# Fitting a nanobody to a mixed polar and nonpolar site on a UPF0033 domain

A surface that sets nonpolar side chains beside charged groups and exposed backbone poses a chemical problem: a binder must cover the former while compensating the latter for the water they lose. The target here, a UPF0033 domain-containing protein from Bacillota, presents such a site across a helix and neighbouring strands. All structures and outcomes below are computed predictions, and none comes from an assay.

Target sequence: MENIKLDTKGMDCPLPLMELKKALGEAEYGQIIEVEFTCPDAVVNLPSYCEEHNHKVLEFDKQDNKAWKITVEK

Starting nanobody (VHH): QLQLVESGGGLVQAGGSMRLSCAASGFGYILRIGWHRQAPGKQRELVAKIVFGNISYDDSVKGRFTISRDNTKNTVYLQMNSLKVEDTAVYYCAALAYYSSEVDWYWGQGTQVTVSS

The two are predicted to dock like this:
Amino acid sequence: MENIKLDTKGMDCPLPLMELKKALGEAEYGQIIEVEFTCPDAVVNLPSYCEEHNHKVLEFDKQDNKAWKITVEK
Amino acid sequence: QLQLVESGGGLVQAGGSMRLSCAASGFGYILRIGWHRQAPGKQRELVAKIVFGNISYDDSVKGRFTISRDNTKNTVYLQMNSLKVEDTAVYYCAALAYYSSEVDWYWGQGTQVTVSS
């Protein structure tokens, strides 16, 4: 089962969350989704959505150039 | 003001146990929190971490160390059992946290753990 990689750097909120929601709807249970983003509100909104909908947040990383990456499991 | 304050370090005999505490104050939103250690002459290494309830450990401490968090006290613990001389290090609490529209690392001052044979 291949990981889903979403590059949403440069997208304004709420677009990264919308992309994550779409990917989660298409994913199989246990599938890993990686989201790169730069929108500050998504720092809170992405993990909050995952916790509310019982998706695991496996990792959160700060990257260079004010970018972040979250790794979740459906 | 964001602060991480470690406590609980000291001297212990090999095979013994010790519990470290990390009190977090002033944090609005913690994305990742855990423990790192730095032995003399070595690079700082991750020991254990919590990312939104997902816990992971360095292989060298699996089965011996347990990380836990008390959300009501904003405190993270590291229970260290079956201690070895090789566990001797300064242990640091570290958090990746969101504050004032920024995501940054915050580090405690460190607490010395010395395991004697």

Numbering is sequential along each chain and follows no antibody scheme. Swapped residues always belong to the binder.

## 1. V51->Y

With V51->Y in CDR2, the nanobody is predicted to bind far worse than the starting design. The valine rests against target strand residues V57, L58 and E59, whereas the variant cannot be placed reliably. A tyrosine ring may be too large for this space.

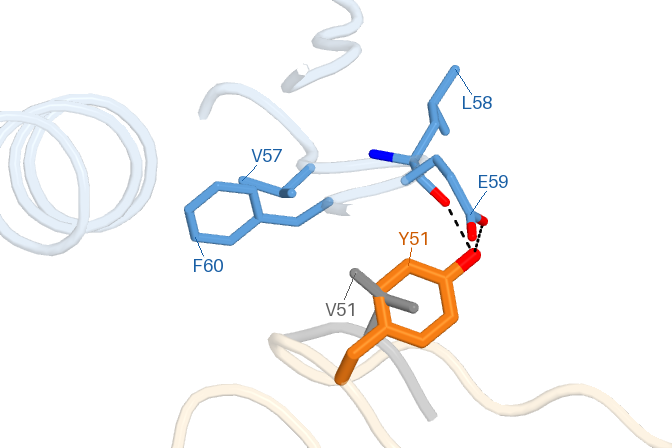
V51->Y beside target V57, L58 and E59, with the old side chain gray, the new one orange and target residues blue. Dashes in these pictures mark polar contacts in a single prediction; only those that persist from model to model count as bonds in the text.

## 2. K49->W and V51->L

Together, K49->W and V51->L rank far lower than the start. Binder K49 forms a salt bridge with target E59, which tryptophan cannot make, and leucine adds bulk against the strand. Either could explain why no dependable binding geometry emerges.

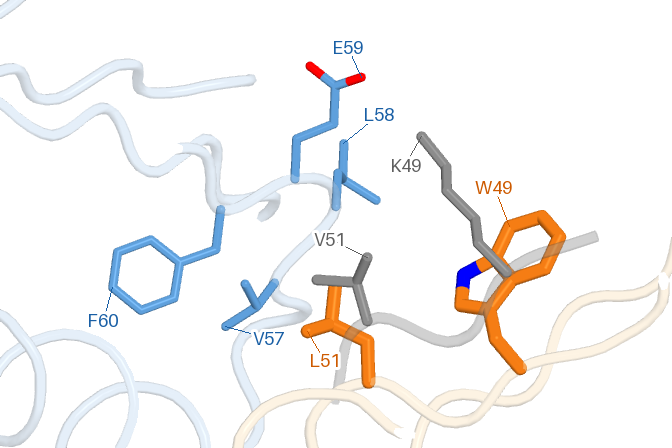
K49->W and V51->L with target residues V57 to F60.

## 3. Y29->F

The CDR1 swap Y29->F is predicted to bind better and becomes the running best. Both rings lie against V44 on the target helix, so the contacts leave the gain unexplained. Dropping the hydroxyl may suit this nonpolar neighbour.

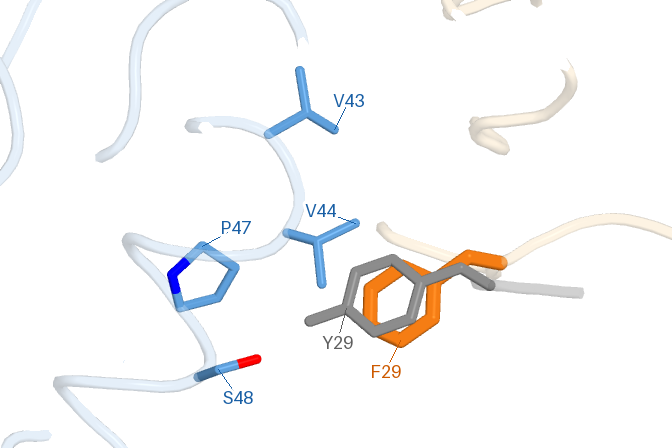
Y29->F near target V43, V44, P47 and S48.

## 4. L96->H and D104->G

The CDR3 pair L96->H and D104->G badly underperforms the running best in silico. Before the swaps, the leucine touches target F60 and K62, and the aspartate forms a salt bridge with K62. The variant's placement is uncertain, plausibly because it alters a hydrophobic contact and removes a charge pair at once.

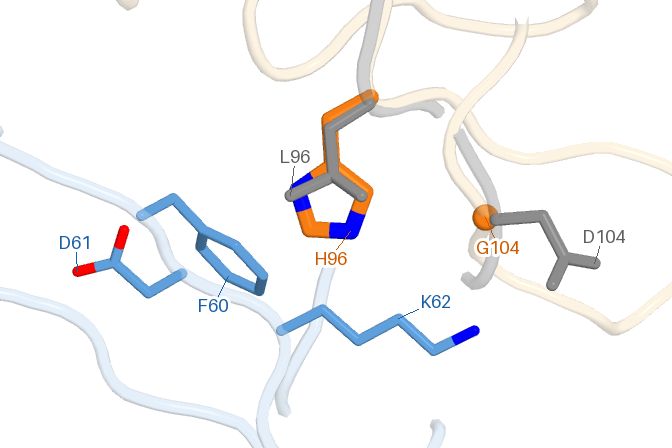
L96->H and D104->G, laid onto the earlier design's pose, with target F60, D61 and K62.

## 5. F52->L and L96->I

Combining F52->L with L96->I gives a much poorer predicted binder. Binder F52 spans helix and strand, touching target P47, E51 and V57. Leucine may cover this area less well, and isoleucine may fit poorly beside target F60, but there is no trustworthy complex to inspect.

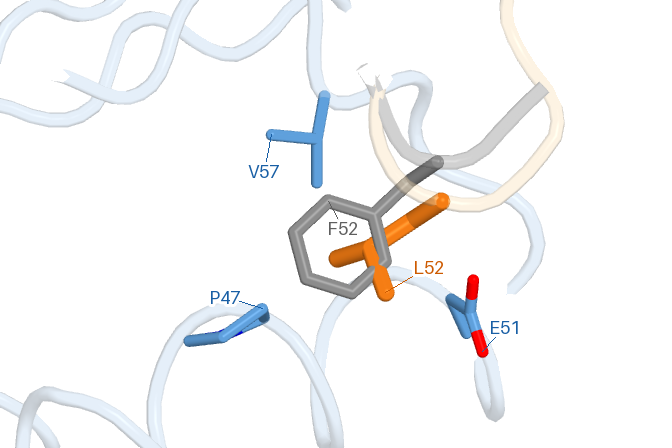
F52->L with target P47, E51 and V57.

## 6. L31->M

L31->M in CDR1 ranks lower than the running best. Methionine meets target V43 and F60 just as leucine does, so the contacts offer no explanation. Its more flexible chain may cost more to hold in place.

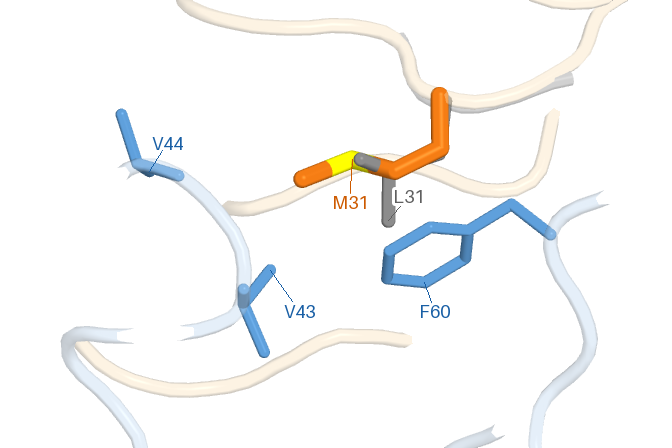
L31->M beside target V43, V44 and F60.

## 7. L31->N and R32->W

The design carrying L31->N and R32->W is predicted to bind far worse. Asparagine puts a polar amide where leucine meets target V43 and F60, while tryptophan cannot reproduce arginine's salt bridges to target E59 and D61. The new contacts are uncertain, and both swaps may contribute.

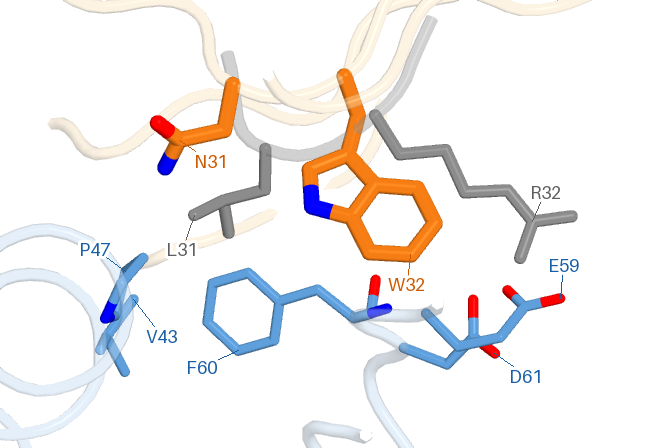
L31->N and R32->W with target V43, P47, E59, F60 and D61.

## 8. F52->E and Y98->F

Pairing F52->E with Y98->F ranks far lower. Glutamate replaces a ring next to target E51, where like charges could repel. The other swap removes a hydroxyl from the ring covering target V43 and V44. No convincing arrangement results, and the two effects cannot be separated.

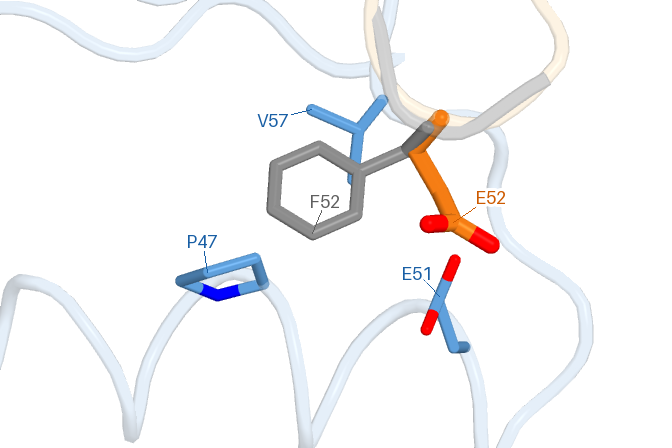
F52->E, laid onto the earlier design's pose, near target P47, E51 and V57.

## 9. R32->K

R32->K strongly outperforms the running best in silico and is carried forward alongside Y29->F. Lysine keeps the salt bridges to target E59 and D61 and adds a hydrogen bond to the backbone of target F60. Binder F29 also gains contact with target P47. The compact ammonium group may fit against the strand more readily than arginine's broad guanidinium.

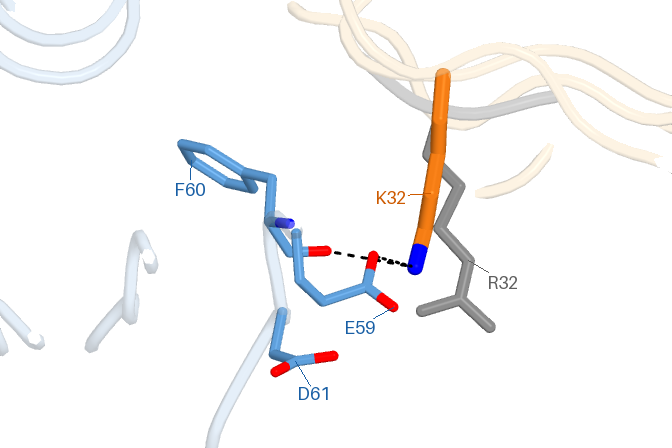
R32->K with target E59, F60 and D61.

## 10. G53->S and N54->S

G53->S and N54->S in CDR2 yield a better predicted binder, and both join the running best. Beforehand, the glycine has no stable target contact, and the asparagine by now only grazes target V57 and L58. Afterwards, S53 brushes target E51, while S54 hydrogen-bonds to the V57 backbone and rests against L58. These contacts suggest a larger role for position 54, though neither swap is tested alone.

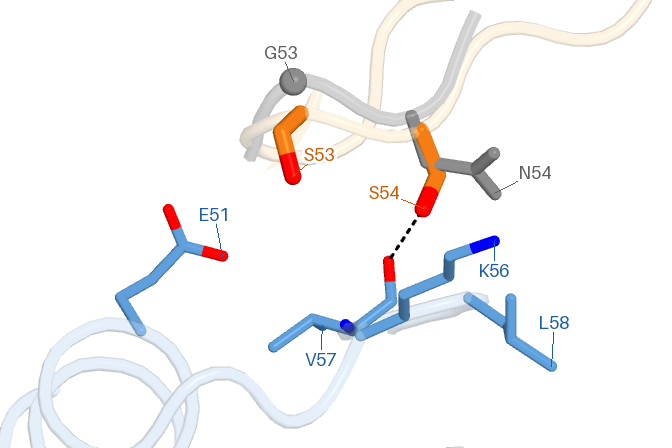
G53->S and N54->S beside target E51, K56, V57 and L58.

## 11. Y98->F and V103->Q

With Y98->F and V103->Q, the design is predicted to bind much worse. Binder Y98 covers target V43 and V44, while V103 sits against target V43 and W68 and makes a backbone hydrogen bond with target K62. Glutamine may be too polar there, but the variant's position is unresolved and the lost hydroxyl could also matter.

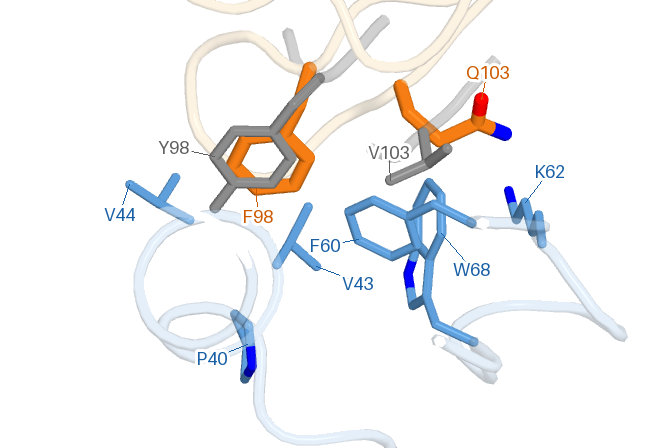
Y98->F and V103->Q among target V43, V44, K62 and W68.

## 12. S54->R

S54->R ranks far below the running best. Arginine still touches target L58, but its hydrogen bond goes to the backbone of L58 instead of V57. Although binder Y98 gains contact with target P40, binder K32 loses its bridge to target D61, and binder V51 loses target V57 and L58. The long side chain appears to disturb the wider interface.

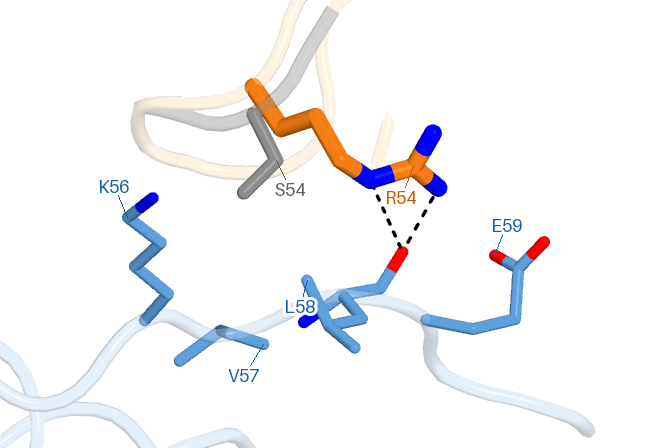
S54->R along target residues K56 to E59.

## 13. V51->N

V51->N underperforms by a wide margin in silico. Valine's contacts with target V57, L58 and E59 give way to a complex that cannot be modelled with confidence. Since asparagine is close to valine in size, the position seems to need nonpolar character as well as compactness.

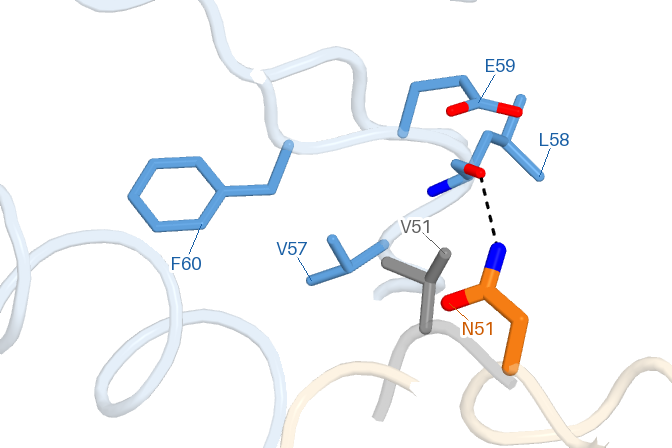
V51->N facing target residues V57 to F60.

## 14. S54->L

S54->L makes a poorer predicted binder. Leucine retains contact with target L58, but its side chain cannot hydrogen-bond to the target V57 backbone. Binder V51 again loses both V57 and L58, suggesting that bulk at position 54 keeps CDR2 from settling onto the strand.

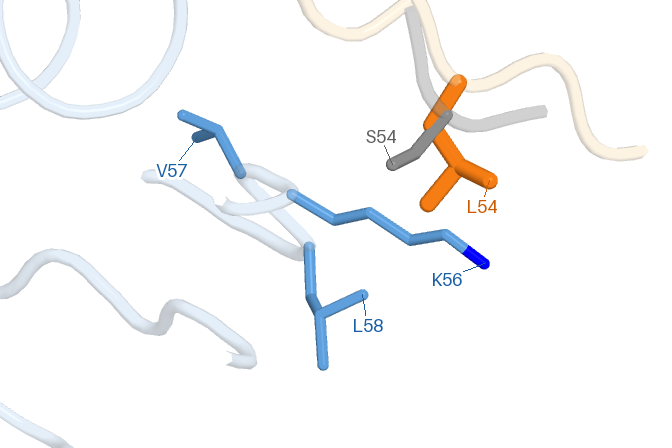
S54->L next to target K56, V57 and L58.

## 15. K32->M and F52->M

The combination of K32->M and F52->M is predicted to bind far worse. M32 merely skims target F60, giving up the backbone hydrogen bond and the bridges to target E59 and D61, whereas M52 keeps phenylalanine's partners. Binder V51 also loses target E59, and binder S54 loses target L58. The missing charge is the likelier cause, though the trial does not isolate it.

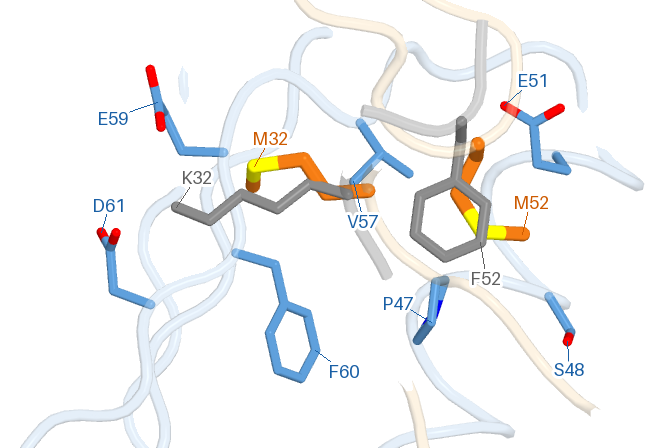
K32->M and F52->M with target P47, E51, V57, E59, F60 and D61.

## 16. L31->I and L96->D

L31->I with L96->D ranks much lower than the running best. Both leucines touch target F60, and L31 also meets target V43. The variant has no reliable placement. Aspartate may be costly to bury beside F60, and isoleucine's branching may spoil the fit.

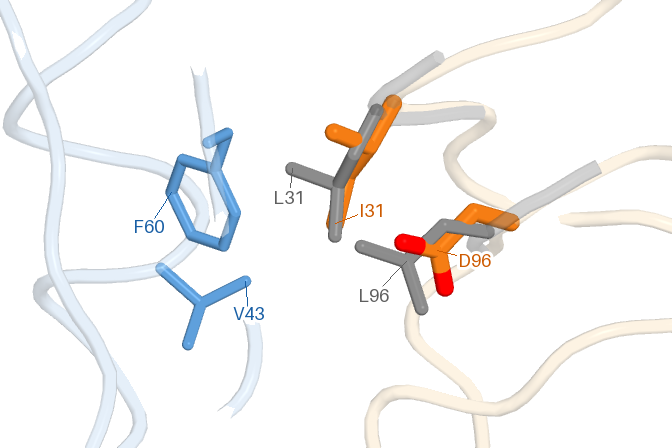
L31->I and L96->D beside target V43 and F60.

## What the predictions favor

The overall best is the design from trial 10, carrying Y29->F, R32->K, G53->S and N54->S. It is predicted to bind far better than the start, with a confidently modelled interface.

Final sequence: QLQLVESGGGLVQAGGSMRLSCAASGFGFILKIGWHRQAPGKQRELVAKIVFSSISYDDSVKGRFTISRDNTKNTVYLQMNSLKVEDTAVYYCAALAYYSSEVDWYWGQGTQVTVSS

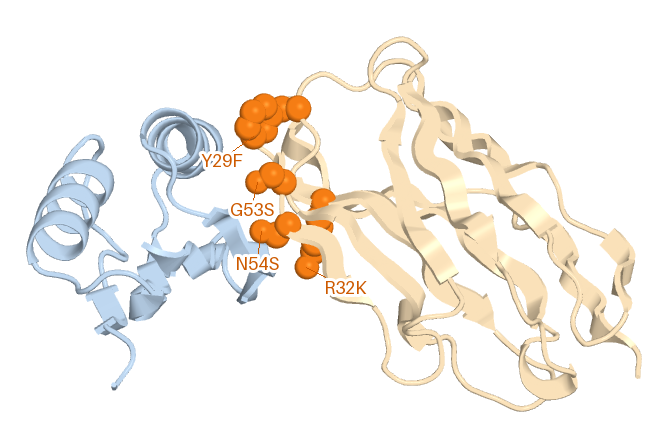
The whole final complex, with the target pale blue, the binder pale orange and side chains that differ from the start as orange spheres.

Along the target strand, the predictions favor complementary charges and backbone hydrogen bonds. Binder K32 pairs with target E59 and D61, binder K49 with E59, and binder D104 with target K62. Lysine is strongly preferred to arginine at position 32. Compact residues suit the adjoining stretch: a nonpolar valine at binder position 51 and a hydrogen-bonding serine at 54.

Over the target helix, F60 and W68, the favored design spreads a hydrophobic layer of binder F29, L31, F52, L96, Y98 and V103. Single swaps support phenylalanine over tyrosine at 29 and leucine over methionine at 31, while evidence for the others comes only from paired swaps.

The predictions argue against a bulky or polar residue at 51 and long side chains at 54. Less directly, they also argue against removing the salt bridges or putting polar and charged residues into the hydrophobic layer.